# Tuning a minibinder against a TetR family regulator

A tryptophan sits in a loop of our target, a TetR family transcriptional regulator from Alphaproteobacteria. It belongs to a mostly helical site that also includes an alanine-rich stretch and a band of charged side chains.

The target sequence: MRQKKSENQPEASSARRRLLDAATRLFYEGGIHAVGIDRIIAEAGVAKATFYNHFPSKDDLVVAYLEEIDRLGRAAVAALPKQPPRKAISAIMGRISEAVTAGGWRGCPFLNAAAEYPDPASPVRQAIDARRAWYHDSLENLLAEDGDPAPSVTASLLVALSDGLLESAYLDGAESVPALVREAVARLLDRR

The starting minibinder, 64 residues long: MSREEAEELERKAEEIIKNPRVSYFIRFTLKFVRGIIEENPKARELAKELVRRGEEELERLRRR

Predicted complex (target, then binder):
């Protein structure tokens, strides 16, 4: 257990952390364009000048928001135990079931953001693209390990299934999603 | 980490997971790794981070 003693600021209580935490709640719950900087600084308890010292624009904060969610997802997958590749694929896809049943599911934050940022060259879209590439490549690597004859294609199908199941859980309810995740993975991998 | 420390971390994680005032992403990620805290040092470190952040969120809300 580390005691705070030095002038080093705890990362979780810094002004930057407070701004990011406020953005994470407000952007996810209310949408990005609907939430202005004034609401974020009020929620974080910081001055507007402090906001701009950390984030030169609102879009810089949006990128940080998506990158933080991406970091958490990658860390969670990295924490999975070593296991055979089919089981690892099932565990990664099982994150969908946990996400949609955790309470407060409001859709995939990356798909939600993409709908608000149509320019593929924007830094926001680049952050979304990086997360989606990581997800695809993670599945592709495991599929190759499992002997899939076309790992890139199968990974793309799993990504499409993930997107669809996440959206369906939001629009239609989550009760059947865990069973659908398991069934979709089984059917897709059994055809190999 | 001792068995007792892991059990306390899991207890705190459950309190954070149940509290809707804590950020969705903290609760979701913690719920996902909670079951493997005993088995995996990476899961334990992530859980410690998320419990700390969840407790800080709740403390800020108490001040309002």
């Amino acid at each position: 257990m580390r005691q705070k003693k030095s002038e080093n600021q705890p990362e979780a209580s810094s002004a930057r952390r407070r701004l990011l935490d406020a953005a994470t709640r407000l952007f996810y719950e209310g949408g990005i364009h609907a939430v202005g900087i004034d609401r974020i600084i009020a929620e974080a308890g910081v001055a507007k000048a402090t906001f701009y010292n950390h984030f030169p624009s609102k879009d810089d904060l949006v990128v940080a928001y998506l990158e933080e969610i991406d970091r958490l997802g990658r860390a969670a997958v990295a924490a999975l135990p070593k296991q055979p590749p089919r089981k690892a694929i099932s565990a990664i896809m099982g994150r969908i079931s946990e996400a949609v049943t955790a309470g407060g599911w409001r859709g995939c934050p990356f798909l939600n953001a993409a709908a608000e940022y149509p320019d593929p060259a924007s830094p926001v879209r680049q952050a979304i693209d990086a997360r989606r590439a990581w997800y695809h490549d993670s599945l592709e690597n495991l599929l190759a390990e499992d002997g899939d004859p076309a790992p890139s294609v199968t990974a793309s199908l799993l990504v499409a299934l993930s997107d669809g199941l996440l959206e369906s859980a939001y629009l239609d309810g989550a009760e059947s999603v865990p069973a659908l995740v398991r069934e979709a993975v089984a059917r897709l991998l059994d055809r190999r | 980490m001792s068995r007792e420390e892991a059990e306390e971390l899991e207890r705190k994680a459950e309190e954070i997971i149940k509290n809707p005032r804590v950020s969705y992403f903290i609760r979701f990620t913690l719920k996902f790794v909670r079951g493997i805290i005993e088995e995996n040092p990476k899961a334990r470190e992530l859980a410690k981070e998320l419990v700390r952040r969840g407790e800080e969120e709740l403390e800020r809300l108490r001040r309002r």

The binder's second helix lays Tyr24 against that tryptophan, Trp105, while its third helix faces the charged band. All structures and changes in binding here come from computation, not measurement. Each variant adds a mutation to the baseline, the best design so far, and is compared with it.

## Arg21 to Asn

Binder Arg21 lies in a loop and has no steady contact with the target. Does changing it to Asn compromise binding? No, the variant is predicted to match the baseline, which stays as it is.

Asn21 only grazes target Arg25. Binder Lys31 picks up contacts with target Thr101 and Ala102, but these bring no evident benefit.

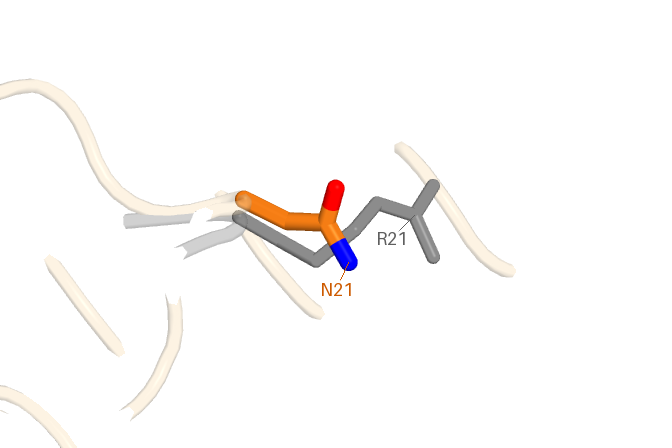
Arg21 to Asn, with the old side chain gray and the new one orange; target residues, blue in other close-ups, are too distant to appear. Only one of the repeated predictions is pictured each time, with dashes for its possible hydrogen bonds; the discussion ignores those that don't recur across predictions.

## Val33 to Tyr

Val33, on the binder's second helix, rests against target Ala76. Does Tyr here leave affinity intact? No, predicted affinity drops, and Val stays.

Tyr33 touches target Ala76 and Ala79 and hydrogen bonds to the backbone of Ala75. Contacts along the binder's third helix shift, however: Lys42 and Leu46 lose target Ala79 and Ala75 respectively, even as packing appears at target Leu72. The bulky ring may be displacing its neighbors.

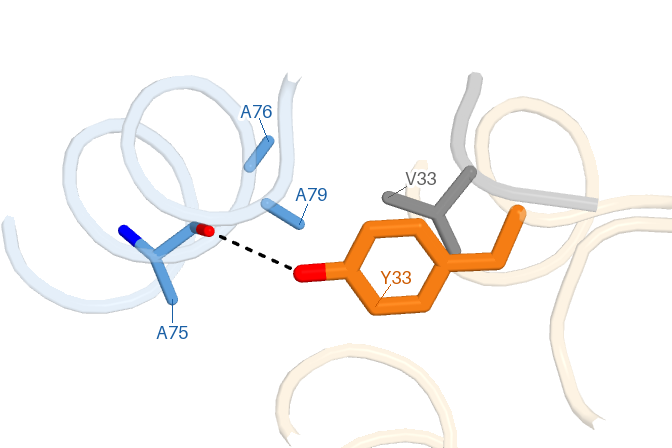
Val33 to Tyr, beside target Ala75, Ala76 and Ala79.

## Arg64 to Met

The binder's last residue, Arg64, forms a salt bridge with target Glu43 and hydrogen bonds to its backbone, but also lies near the like-charged target Arg25. In which direction does Met push binding? Nowhere, by prediction, so the baseline stands.

Met64 only brushes Glu43, and binder Arg60 loses its salt bridge to target Asp21. Ion pairs near a chain end may be worth little, or reduced repulsion may offset their loss.

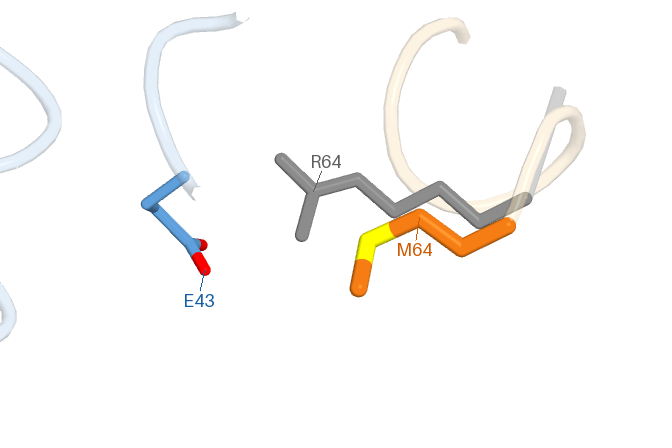
Arg64 to Met, with target Glu43.

## Phe28 to Asp

Phe28, on the binder's second helix, lies against target Arg95, Glu98 and Ala99. What does Asp in its place do to affinity? It leaves computed affinity about the same, and Phe is retained.

Asp28 keeps the Ala99 contact and forms a salt bridge with Arg95. The new charge pair plausibly makes up for the lost aromatic packing.

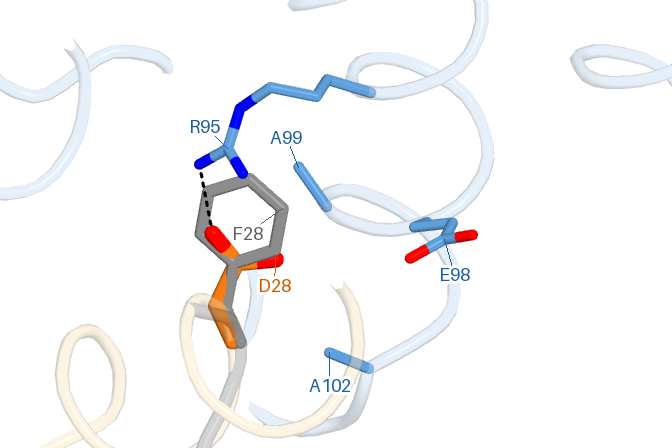
Phe28 to Asp, among target Arg95, Glu98, Ala99 and Ala102.

## Asn40 to Asp

Asn40, in the loop between the binder's second and third helices, touches target Ala79 and hydrogen bonds to its backbone. Does Asp compromise binding relative to the baseline? Yes, modelled binding weakens, and the mutation is dropped.

Asp40 still touches Ala79 but loses the hydrogen bond, and binder Glu57 loses its salt bridge to target Arg25. The short side chain may hold a negative charge near the target backbone with nothing to compensate.

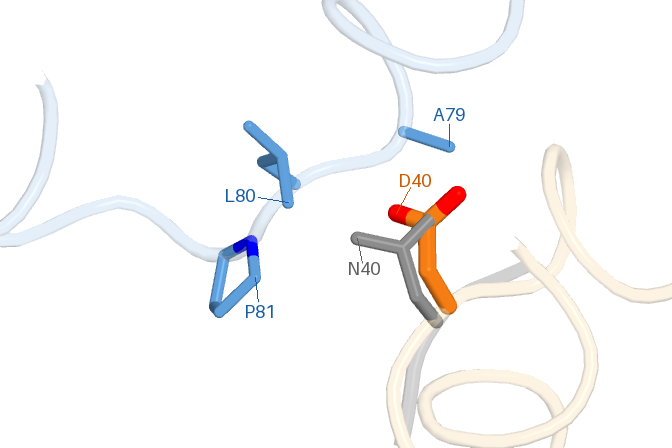
Asn40 to Asp, near target Ala79, Leu80 and Pro81.

## Arg64 to Lys

Binder Arg64 engages both the side chain and the backbone of target Glu43. Does Lys, which keeps the positive charge, leave affinity intact? Yes, predicted affinity holds, and the baseline is unchanged.

Lys64 makes only glancing contact with Glu43, which suggests that this terminal pairing contributes little.

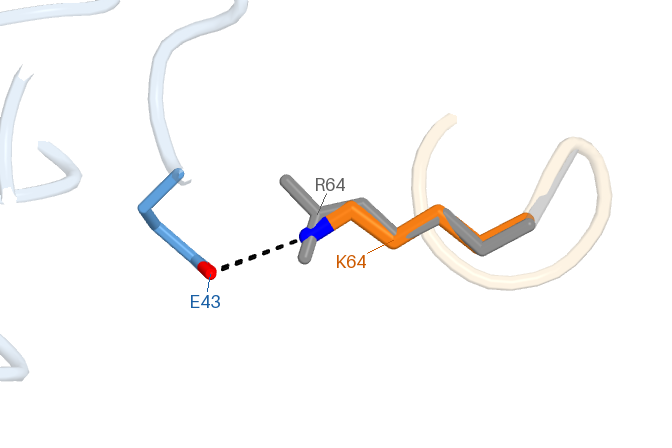
Arg64 to Lys, with target Glu43.

## Val33 to Ile

Binder Val33 sits against target Ala76, and Ile would extend it by one carbon. In which direction does that push binding? Upward, in the prediction, and this variant becomes the baseline.

Ile33 touches the same Ala76, so no new partner explains the gain. A little more aliphatic bulk probably fills the space over the alanine more snugly, where Tyr may be too large.

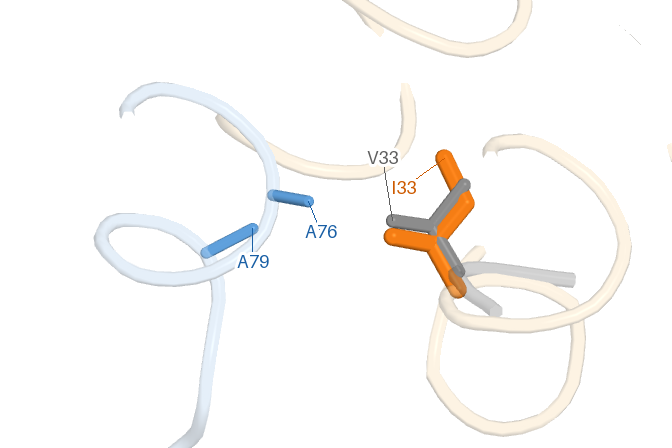
Val33 to Ile, beside target Ala76 and Ala79.

## Phe25 to Leu

Phe25, on the binder's second helix, nestles among target Thr24, Tyr28, Ile69 and Pro109. What does Leu here do to affinity? It lowers predicted affinity relative to the Ile33 baseline, so Phe stays.

Leu25 keeps Thr24 and Ile69 and adds target Leu72, but loses Tyr28 and Pro109. Binder Tyr24 also slips off target Gly104. The flat ring seems to span this pocket in a way Leu cannot.

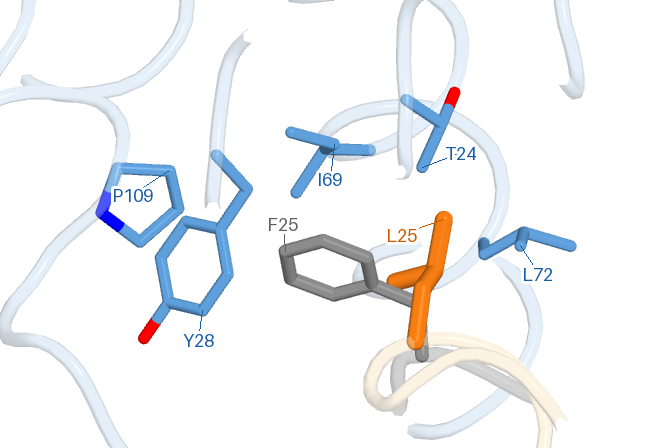
Phe25 to Leu, among target Thr24, Tyr28, Ile69, Leu72 and Pro109.

## Phe25 to Ile

Binder Phe25 bridges target Thr24, Tyr28, Ile69 and Pro109. Does Ile, which branches closer to the backbone, compromise binding? Yes, computed binding is weaker, and the baseline keeps Phe.

Ile25 reaches only Thr24 and Ile69. Both aliphatic replacements lose Tyr28 and Pro109, suggesting that the pocket needs reach and aromatic shape as well as hydrophobicity.

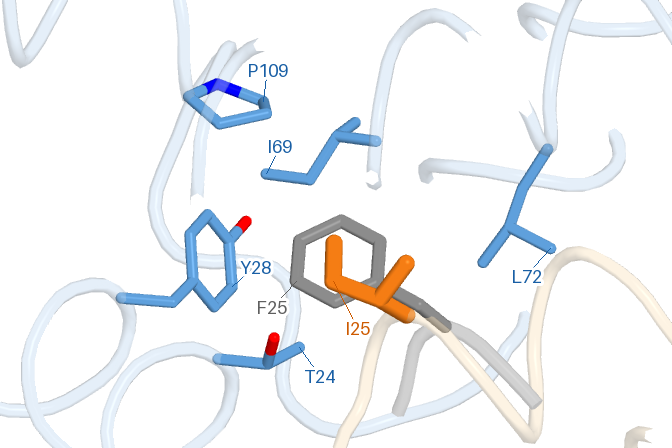
Phe25 to Ile, among target Thr24, Tyr28, Ile69, Leu72 and Pro109.

## Arg64 to Lys, alongside Ile33

In the current baseline, binder Arg64 forms a salt bridge with target Glu43. Does Lys leave affinity intact in this setting? Yes, expected affinity is about the same, and Arg remains.

This time Lys64 keeps the salt bridge and hydrogen bonds to the Glu43 backbone. A tie with or without these contacts again points to a minor role for the terminus.

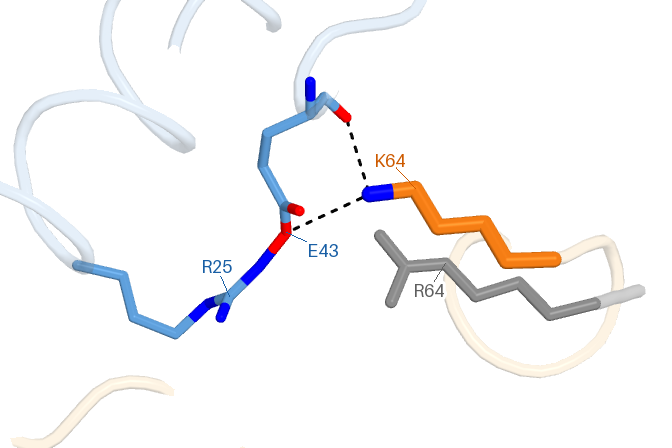
Arg64 to Lys, with target Arg25 and Glu43.

## Arg3 to Glu

Arg3, on the binder's first helix, makes no lasting contact with the target. In which direction does reversing its charge with Glu push binding? Predicted binding stays put, and the mutation is not carried forward.

Glu3 finds no partner either, probably because the position lies away from the interface.

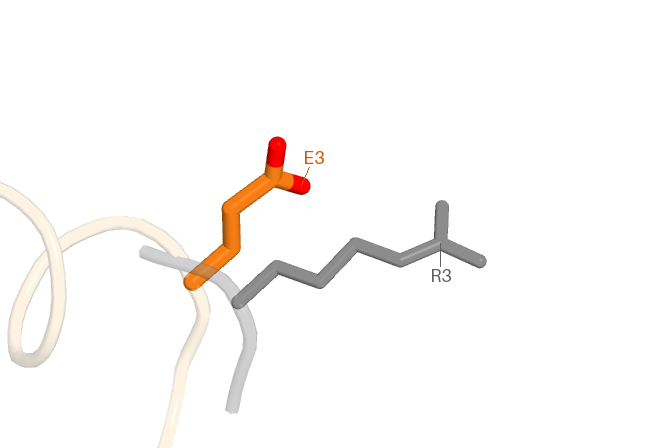
Arg3 to Glu, with no target residue near enough to draw.

## Glu49 to Lys

Glu49, on the binder's third helix, forms a salt bridge with target Arg71 while lying near target Glu68. What does Lys here do to affinity? It lowers predicted affinity sharply, and Glu stays.

Lys49 has no stable target contact, not even with Glu68. The likely cost is twofold: the salt bridge disappears, and a positive charge arrives in a region that already holds target Arg71 and binder Arg53.

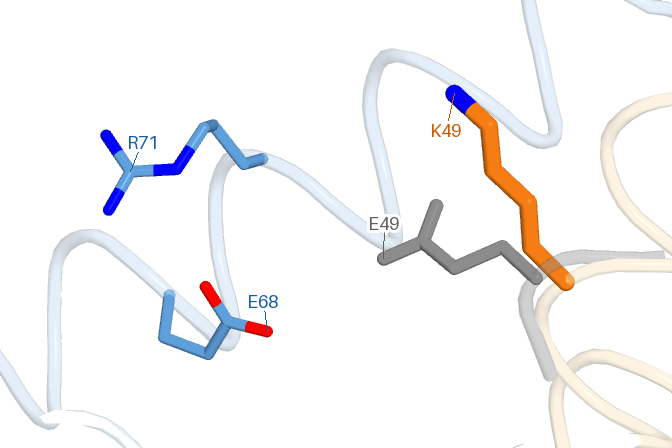
Glu49 to Lys, with target Glu68 and Arg71.

## Lys42 to His

Lys42, early in the binder's third helix, leans on target Ala79. Does His compromise binding? Yes, it is predicted to bind less well, so Lys is kept.

His42 still touches Ala79, and binder Arg60 gains a contact with target Arg18. The contacts do not explain the decline.

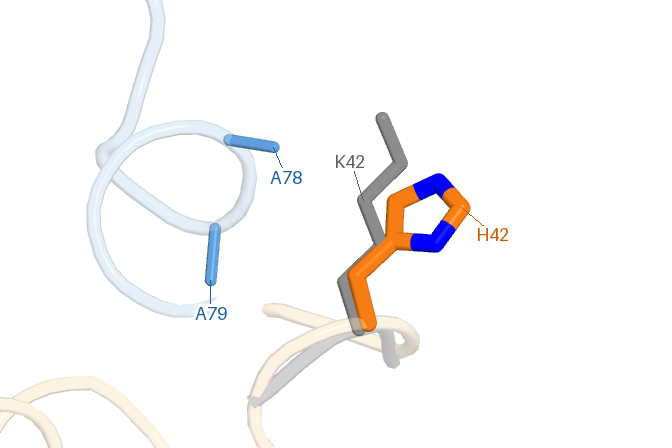
Lys42 to His, beside target Ala78 and Ala79.

## Ile36 to Val

Ile36, in the loop after the binder's second helix, touches target Ala79. Does trimming it to Val leave affinity intact? Yes, modelled affinity holds steady, and the baseline keeps Ile.

Val36 meets target Pro81 instead, apparently trading one small hydrophobic contact for another of similar value.

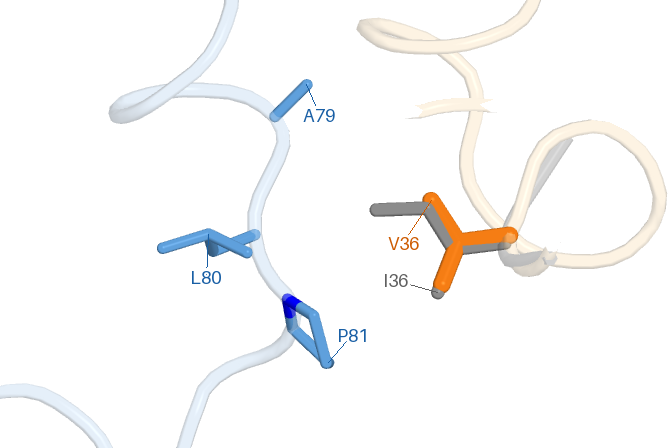
Ile36 to Val, near target Ala79, Leu80 and Pro81.

## Arg52 to Lys

Arg52 sits on the binder's third helix without a steady target partner. In which direction does Lys push binding? Neither way, according to the prediction, so Arg stays.

Lys52 is just as unengaged, and preserving the charge at such a position would be expected to change little.

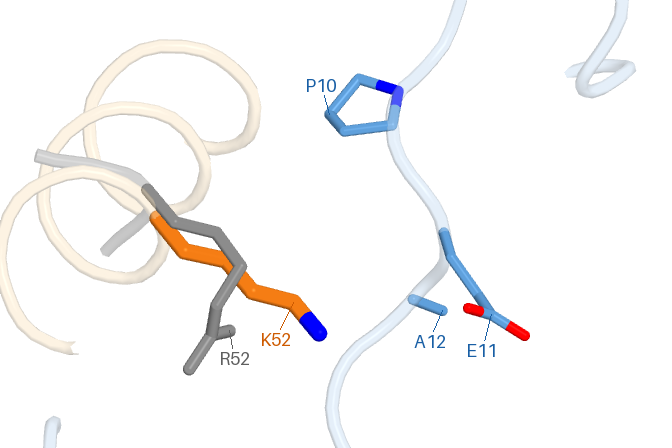
Arg52 to Lys, with target Pro10, Glu11 and Ala12.

## Asn40 to Glu

In the baseline, the binder's loop residue Asn40 hydrogen bonds to the backbone of target Ala79. What does Glu here do to affinity? It raises predicted affinity, and the mutation is kept.

Glu40 gives up the hydrogen bond and settles against target Pro81, while binder Ile36 gains contact with target Leu80. Asp carries the same charge and loses the same bond, yet fares worse than Asn, albeit before Ile33 is in place. The benefit therefore probably comes from length, which may let Glu reach Pro81 and hold its charge clear of the backbone.

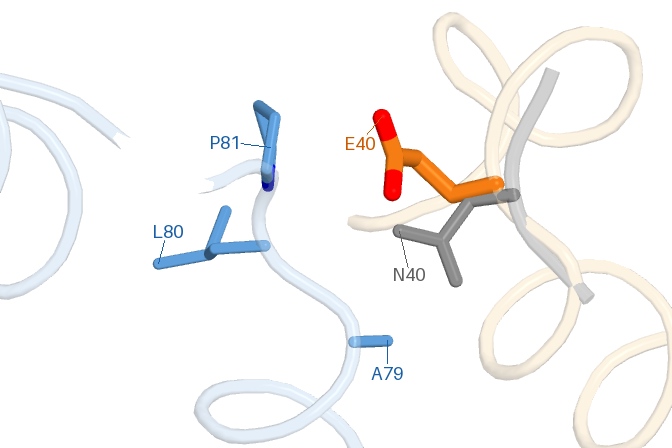
Asn40 to Glu, near target Ala79, Leu80 and Pro81.

## The resulting design

The best design overall carries Val33 to Ile and Asn40 to Glu. It is predicted to bind far better than the starting design, and its interface is modelled with confidence.

Its sequence: MSREEAEELERKAEEIIKNPRVSYFIRFTLKFIRGIIEEEPKARELAKELVRRGEEELERLRRR

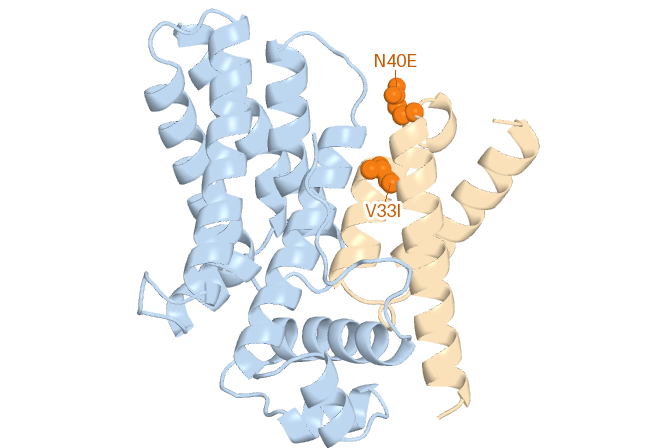
The whole final complex, with the target pale blue, the binder pale orange and the changed side chains, Ile33 and Glu40, as orange spheres.

## What this target wants from a binder

The predictions favor an aromatic ring at binder position 25, where Phe reaches target Tyr28 and Pro109, and a negative charge at position 49, opposite target Arg71. Binder Tyr24 against target Trp105, Phe32 against target Leu80, and Arg53 paired with target Asp21 and Glu68 also sit in the modelled interface, though no variant tests them.

Along the target's stretch from Ala75 to Pro81, the predictions reward careful sizing of binder side chains: Ile at 33, Glu at 40 and Lys at 42, with either Ile or Val at 36. Binder position 28 accepts Phe or Asp, and positions 3, 21, 52 and 64 are indifferent to the mutations tried.

The changes to avoid in the binder, on these predictions, are Leu or Ile at 25, bulky Tyr at 33, short Asp at 40, His at 42 and, above all, a positively charged Lys at 49.